# Fitting a helical minibinder to a YaeQ family protein

How do you get helices to grip a surface that mixes oily, polar and charged groups? That was the problem posed by this site on a YaeQ family protein from Thalassotalea. Its strands carried a tryptophan among threonines and glutamines, while its loops offered leucine, tyrosine and acidic side chains. Covering nonpolar groups releases ordered water, but covering polar ones has a cost unless they find new partners.

Target sequence: MAQKSTIYKASMQITDLNREIYPHVQLTVARHPSETERRMMLRLLAFAHQYHEQLELCKGISTDDEPDIWVKNYSEEIELWVELGQLDEKRLKKASNRAQKVVIYAYGSASDIWWQKIQHKASQFSNLSVYQINEEQCNALGDLIQRSMELQFTIDGSQIWVGNESTALSIDINLLQDDT

Starting binder, 72 residues: MNEREKEKVEALIEILEFLLKFAKNEEYKKEVKELLKEAEELLKKGVTPDSEKVVKKLKREVIAIMRKVFNQ

The predicted pose of the binder on its target:
């Protein structure tokens, strides 16, 4: 029996003090049963952090040809490839070769070990940025999930403040590698 | 104020209204309310010779109280 995705609605007010932009976005998000709630909420955080008028959420389970979020131009060229998780060397090379810019959000308790193993390879790609988010903050973000969400994101330096009607929390977006 | 400055002040108002929901410390609540009044008055005045300096100062003050409220 095929597993059915759950549909979420997110109304997101984004206040990006770094870029001085203030978009309001309405998203419909599908979460496959194999995707954790905190991963889905991290997709929304990354969407806010990387906001662009042509930014698109992909299907939520990465395929060979799709990241989690991207920007494509009119010629089907990938300008921005955003992916969550601890990519292996093969996936990292594929993303870096396919897109003009690649941004990775590594998260979870094993992400320090992952970075130690991959950082030498990652440094070979000048178009790659890597961020890390700690375990406690990922879990706190995941706890905000609701079928219909009204979220406020405030981005200032390396911090993102995320809130709804009842809860506000801070997420540290730690830069491990900057692109050139 | 030009359109870019107006957008910045409107965004600062939205931040201040959000902070007011979560400020627990009475001194922080008072500071947030004072900044909110200042921002609203700035929108009403329109373009002045000093508006860029005033908006920049307001932004710095809002960021400062934001960090206090979120770290309380």
């Amino acid at each position: 029996m095929a597993q059915k995705s759950t549909i979420y609605k997110a109304s997101m007010q984004i206040t990006d003090l770094n870029r001085e932009i203030y978009p309001h976005v309405q998203l419909t998000v599908a979460r496959h049963p194999s995707e954790t709630e905190r991963r889905m909420m991290l997709r929304l955080l990354a969407f806010a952090h990387q906001y662009h008028e042509q930014l698109e959420l992909c299907k939520g389970i990465s395929t060979d040809d799709e990241p989690d979020i991207w920007v494509k131009n009119y010629s089907e060229e990938i300008e921005l490839w955003v992916e969550l998780g601890q990519l292996d060397e093969k996936r990292l090379k594929k993303a870096s070769n396919r897109a003009q810019k690649v941004v990775i959000y590594a998260y979870g308790s094993a992400s320090d070990i992952w970075w130690q193993k991959i950082q030498h390879k990652a440094s070979q790609f000048s178009n790659l940025s890597v961020y890390q988010i700690n375990e406690e903050q990922c879990n706190a973000l995941g706890d905000l999930i609701q079928r219909s969400m009204e979220l406020q994101f405030t981005i200032d330096g390396s911090q993102i403040w995320v809130g709804n009607e009842s809860t506000a929390l801070s997420i540290d977006i730690n830069l491990l590698q900057d692109d050139t | 104020m030009n359109e870019r400055e107006k957008e910045k002040v409107e965004a600062l108002i939205e931040i201040l209204e959000f902070l007011l929901k979560f400020a627990k410390n009475e001194e922080y609540k008072k500071e947030v309310k004072e900044l909110l009044k200042e921002a609203e008055e700035l929108l009403k005045k329109g373009v002045t010779p000093d508006s860029e300096k005033v908006v920049k100062k307001l932004k710095r003050e809002v960021i400062a109280i934001m960090r206090k409220v979120f770290n309380q």

The binder met the site with helices 1 and 3. Each variant was built on the best design so far, the incumbent, and compared with it. Every structure and outcome here came from computational prediction and evaluation of the interface, with nothing measured.

## 1. F18L

We begin on helix 1 with F18L, which was predicted to be tolerated. The phenylalanine had rested against target Q152 and G163, whereas the smaller leucine only grazed Q152 and N164. Apparently the ring's fuller contact added little. The starting design remained the incumbent.

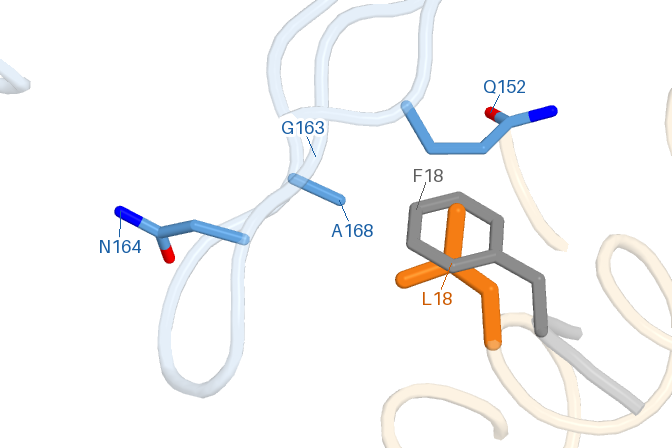
F18L near target Q152, G163, N164 and A168, with the old side chain in gray, the new one in orange and target residues in blue. Here and below, any dashes link polar atoms that lie close in one sampled model; a bond that most other predictions lack is treated as absent in the text.

## 2. K8L

K8L, also on helix 1, was predicted to be advantageous. The lysine had formed a salt bridge with target E20, and the leucine lay against target Y22 instead. Meanwhile, binder R4 took over the pairing with E20, and binder F70 reached target L169. The likely benefit was a nonpolar partner for the tyrosine ring while the acid kept a countercharge. This variant became the incumbent.

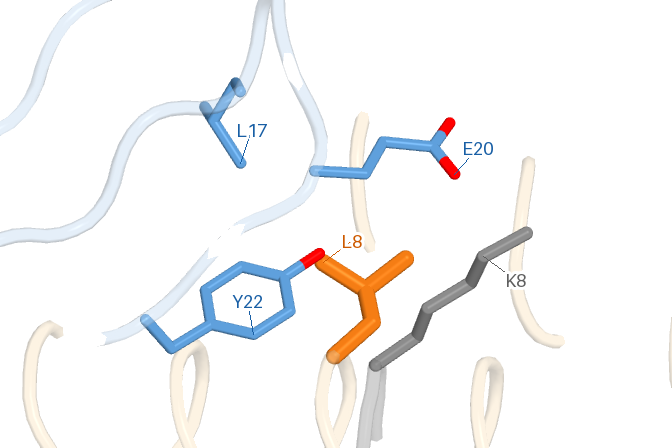
K8L with target L17, E20 and Y22.

## 3. R4H and I15H

Together, R4H and I15H on helix 1 were predicted to be severely damaging. Histidine, shorter than arginine and mostly neutral, lost the salt bridge to target E20. At binder position 15, contact with target T15 gave way to contacts with Q152 and T154, including a hydrogen bond to Q152. Binder F18, K59 and F70 also lost their respective contacts with target A168, L17 and L169.

So a new hydrogen bond did not guarantee a better interface, though neither mutation could be blamed individually. Both were discarded.

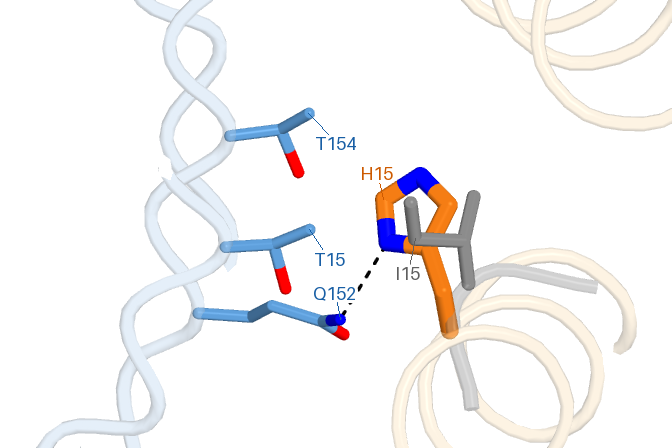
I15H with target T15, Q152 and T154.

## 4. F22H

The prediction for F22H, farther along helix 1, was advantageous. The phenylalanine had lain along target E165, S166, T167 and A168. Histidine preserved those contacts and added a hydrogen bond to the backbone of target N164. A flat ring with polar nitrogens plausibly suited this polar loop better than a purely hydrocarbon one. F22H joined K8L in the incumbent.

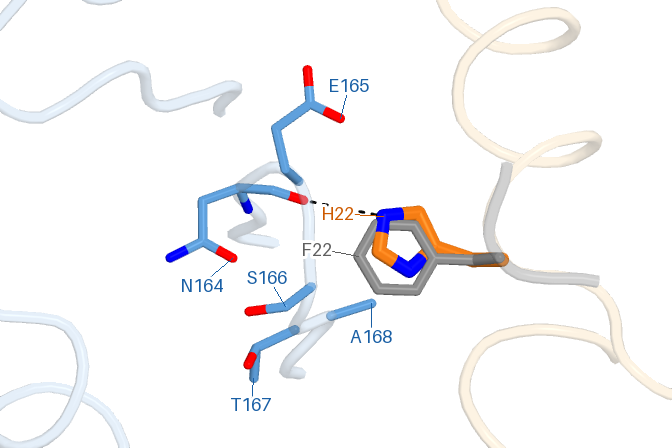
F22H beside target N164, E165, S166, T167 and A168.

## 5. S51L

On helix 3, S51L was predicted to be tolerated. Neither serine nor leucine made lasting contact with the target, so the added nonpolar surface presumably had nothing there to cover. The incumbent kept its serine.

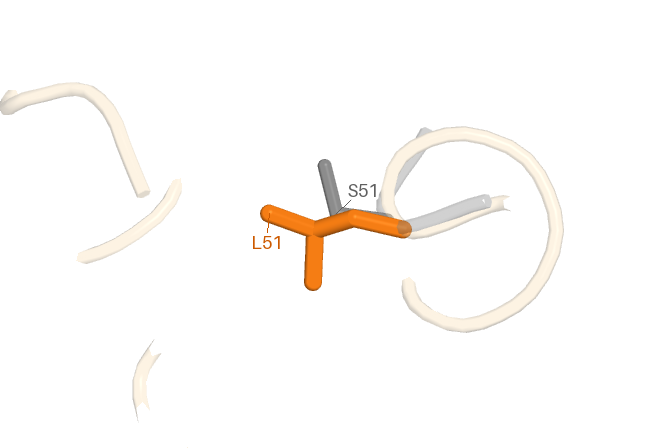
S51L, with no target residue near enough to be drawn.

## 6. I63V

Shortening a helix 3 side chain with I63V was also predicted to be tolerated. Isoleucine had sat against target L17, while valine, one carbon smaller, merely brushed L17 and D156. A slightly looser fit seemed acceptable, but it offered no reason to replace the incumbent.

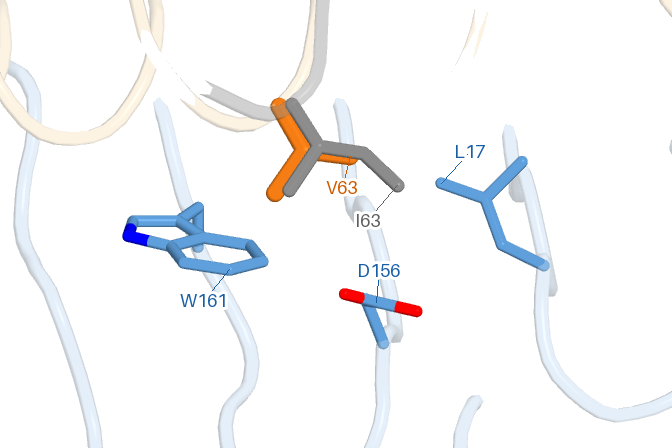
I63V near target L17, D156 and W161.

## 7. I63L

At the same position, I63L left the prediction essentially unchanged. Leucine maintained the contact with target L17, although binder H22 slipped away from target A168. Taken with the valine result, this suggested that L17 accepted aliphatic partners of several shapes. Isoleucine stayed.

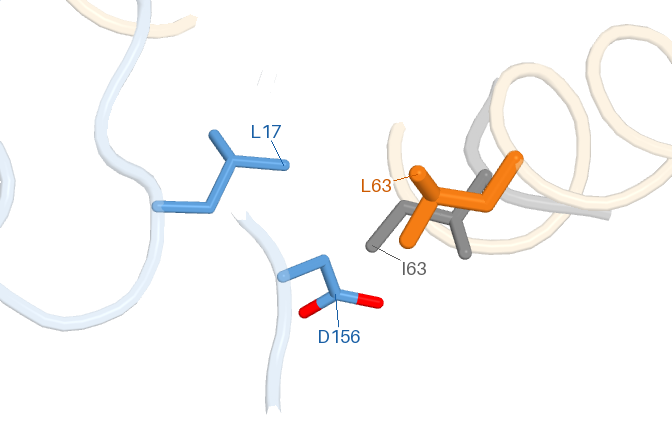
I63L with target L17 and D156.

## 8. E7F

Back on helix 1, E7F was predicted to be tolerated. Both glutamate and phenylalanine leaned on target Y22. You might expect two aromatic rings to make a better pair, but no benefit appeared, and the contacts did not reveal why. The incumbent stood.

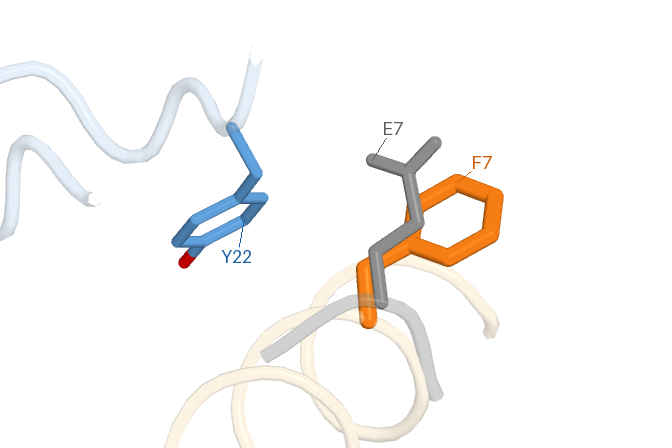
E7F beside target Y22.

## 9. F18N

F18N put a small polar amide on helix 1, and this too was predicted to be tolerated. Phenylalanine had covered target Q152, G163 and A168, whereas asparagine only skimmed Q152. As with leucine, giving up the ring cost little, which implied that a residue could look well engaged without being essential. The incumbent retained F18.

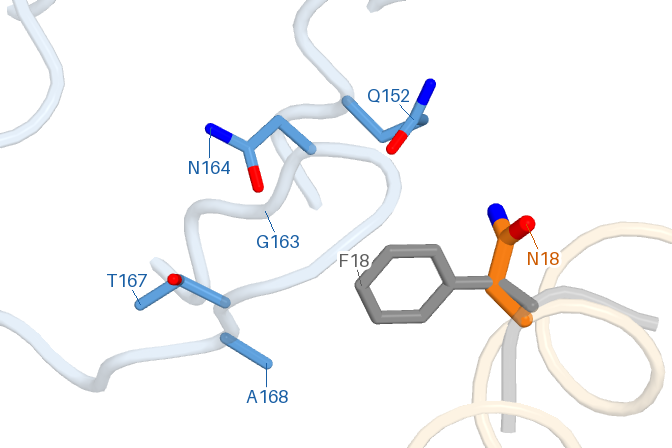
F18N near target Q152, G163, N164, T167 and A168.

## 10. L8W and I63H

Combining L8W on helix 1 with I63H on helix 3 was predicted to be highly damaging. Tryptophan kept the leucine's contact with target Y22 and extended to E20, while histidine still met target L17. Elsewhere, binder K59 lost contact with L17, and binder F70 with target L169.

The bulky indole may have shifted the binder, or the polar histidine may have suited L17 poorly. This pair could not separate those explanations, and neither mutation was kept.

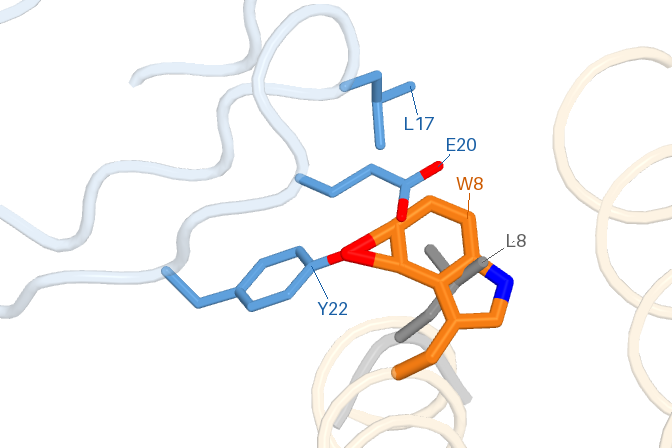
L8W with target L17, E20 and Y22.

## 11. E7M and I15V

E7M and I15V, both on helix 1, were together predicted to be advantageous. Their partners did not change: methionine met target Y22, and valine met target T15. The new contacts arose elsewhere. A backbone hydrogen bond linked binder E14 to target Q152, binder K21 settled against target E165, and binder F70 reached target S170.

Perhaps a flexible, uncharged methionine and a smaller valine let the helix seat more snugly. The credit belonged to the pair, and both entered the incumbent.

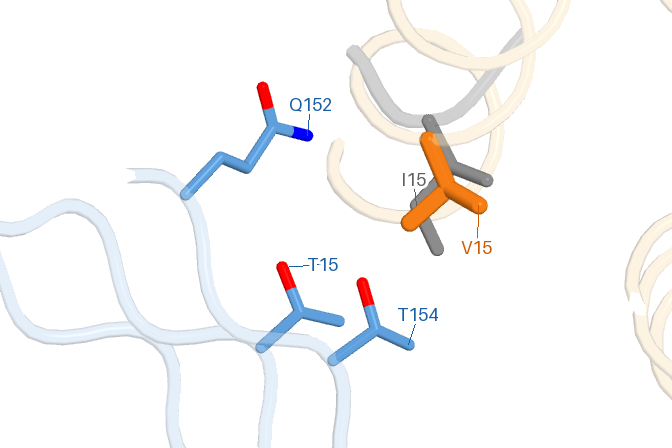
I15V with target T15, Q152 and T154.

## 12. R67K

The conservative helix 3 mutation R67K was predicted to be tolerated. Arginine's hydrogen bond to target Q159 disappeared, and lysine instead laid its chain against target W161. Either the new contact compensated or the hydrogen bond had contributed little. The incumbent kept arginine.

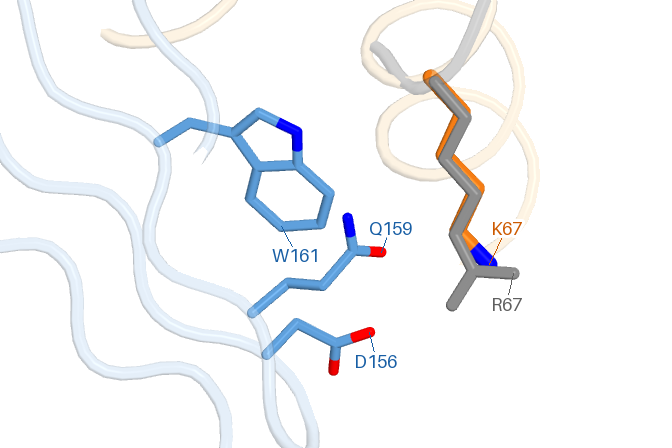
R67K near target D156, Q159 and W161.

## 13. E41N

For E41N, on helix 2, the prediction was neutral. Neither side chain engaged the target consistently, which probably explained why removing the charge made no real difference. The mutation was not carried forward.

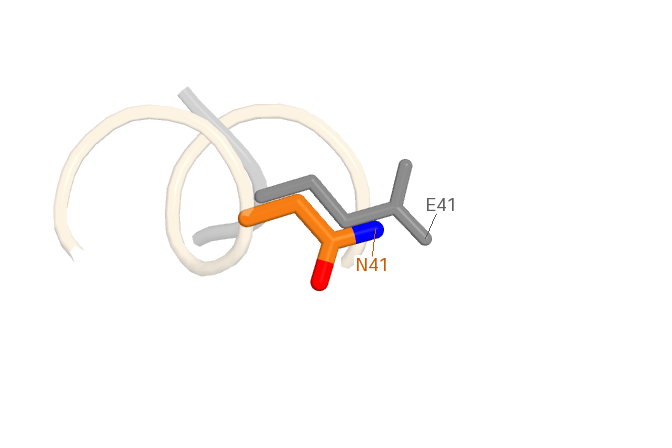
E41N, with no target residue within drawing range.

## 14. A11Y and L12I

The neighboring helix 1 mutations A11Y and L12I were predicted to be strongly damaging in combination. Alanine had nestled against target Y22. Tyrosine touched Y22 too, spread onto target Q13 and T15, and hydrogen-bonded to T15. Isoleucine lost the leucine's faint contact with target L17.

The hydrogen bonds from binder E14 to target Q152 and from binder K59 to the L17 backbone also vanished, as did binder F70's contact with target L169. A large ring in an alanine's space may have pried the binder out of position, although L12I could have contributed. The incumbent was unchanged.

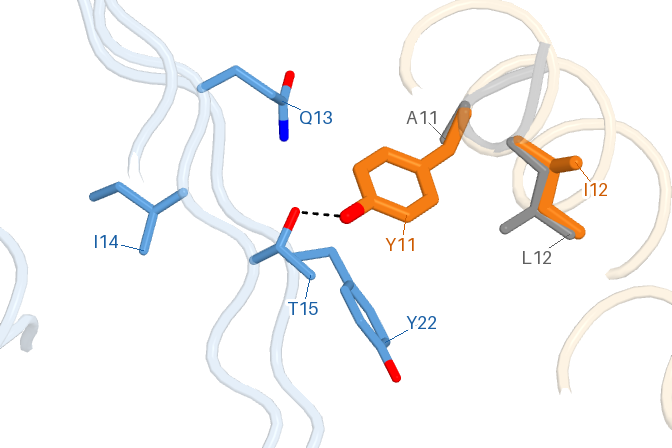
A11Y and L12I near target Q13, I14, T15 and Y22, with the old binder laid onto the new pose.

## 15. L8F and F70I

Pairing L8F on helix 1 with F70I on helix 3 was predicted to be damaging. The new phenylalanine touched target L17 and E20 as well as Y22, and binder V15 gained contact with target T154. But where F70 had spanned target W161, A168, L169 and S170, isoleucine reached only W161. That lost coverage was a plausible cause, though a ring at binder position 8 might also have hurt. Both mutations were dropped.

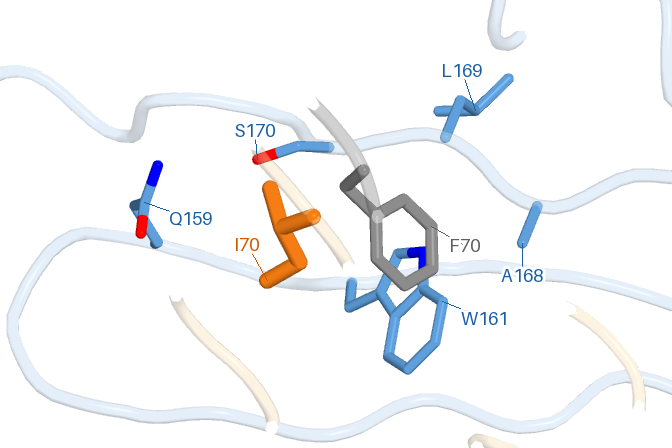
F70I with target Q159, W161, A168, L169 and S170.

## The resulting design and what this target wants

The best design was variant 11, carrying E7M, K8L, I15V and F22H. It was predicted to be far better than the starting binder, and its interface was modelled with confidence.

Final sequence: MNEREKMLVEALIEVLEFLLKHAKNEEYKKEVKELLKEAEELLKKGVTPDSEKVVKKLKREVIAIMRKVFNQ

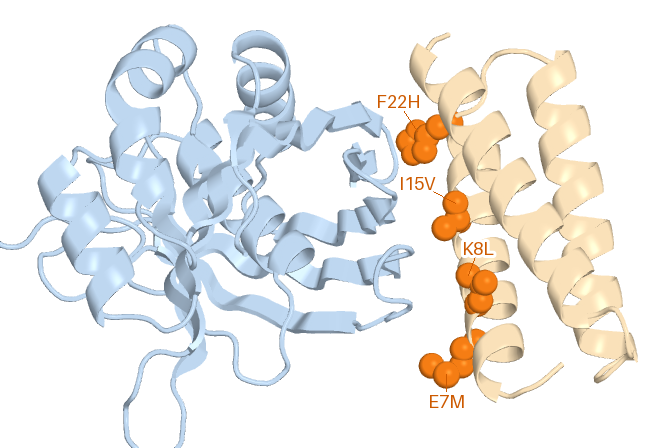
The whole final complex, with the target in pale blue, the binder in pale orange and side chains that differ from the start as orange spheres.

On helix 1, the predictions favored modest nonpolar side chains around target Y22 and T15: leucine at binder position 8, alanine at 11, and methionine at 7 together with valine at 15. Polar partners flanked this patch, with binder R4 pairing with target E20 and binder K21 with target E165. At binder position 22, they favored histidine, a ring able to hydrogen-bond to the target's N164 backbone.

On helix 3, the favored design held target L17 with binder K59 and an aliphatic residue at 63, and covered target W161 with binder M66 and F70. The broad ring at 70 looked worth preserving, since its contact with target L169 disappeared in every damaging variant. Binder positions 18 and 67 were more forgiving, and mutations away from the interface, at 41 and 51, gained nothing.

The predictions argued for caution with large rings at binder positions 8 and 11, histidine at 4, 15 or 63, and a smaller residue at 70, although each of these warnings came from a paired mutation. Above all, they favored side chains that fitted their own patch while leaving the rest of the interface intact.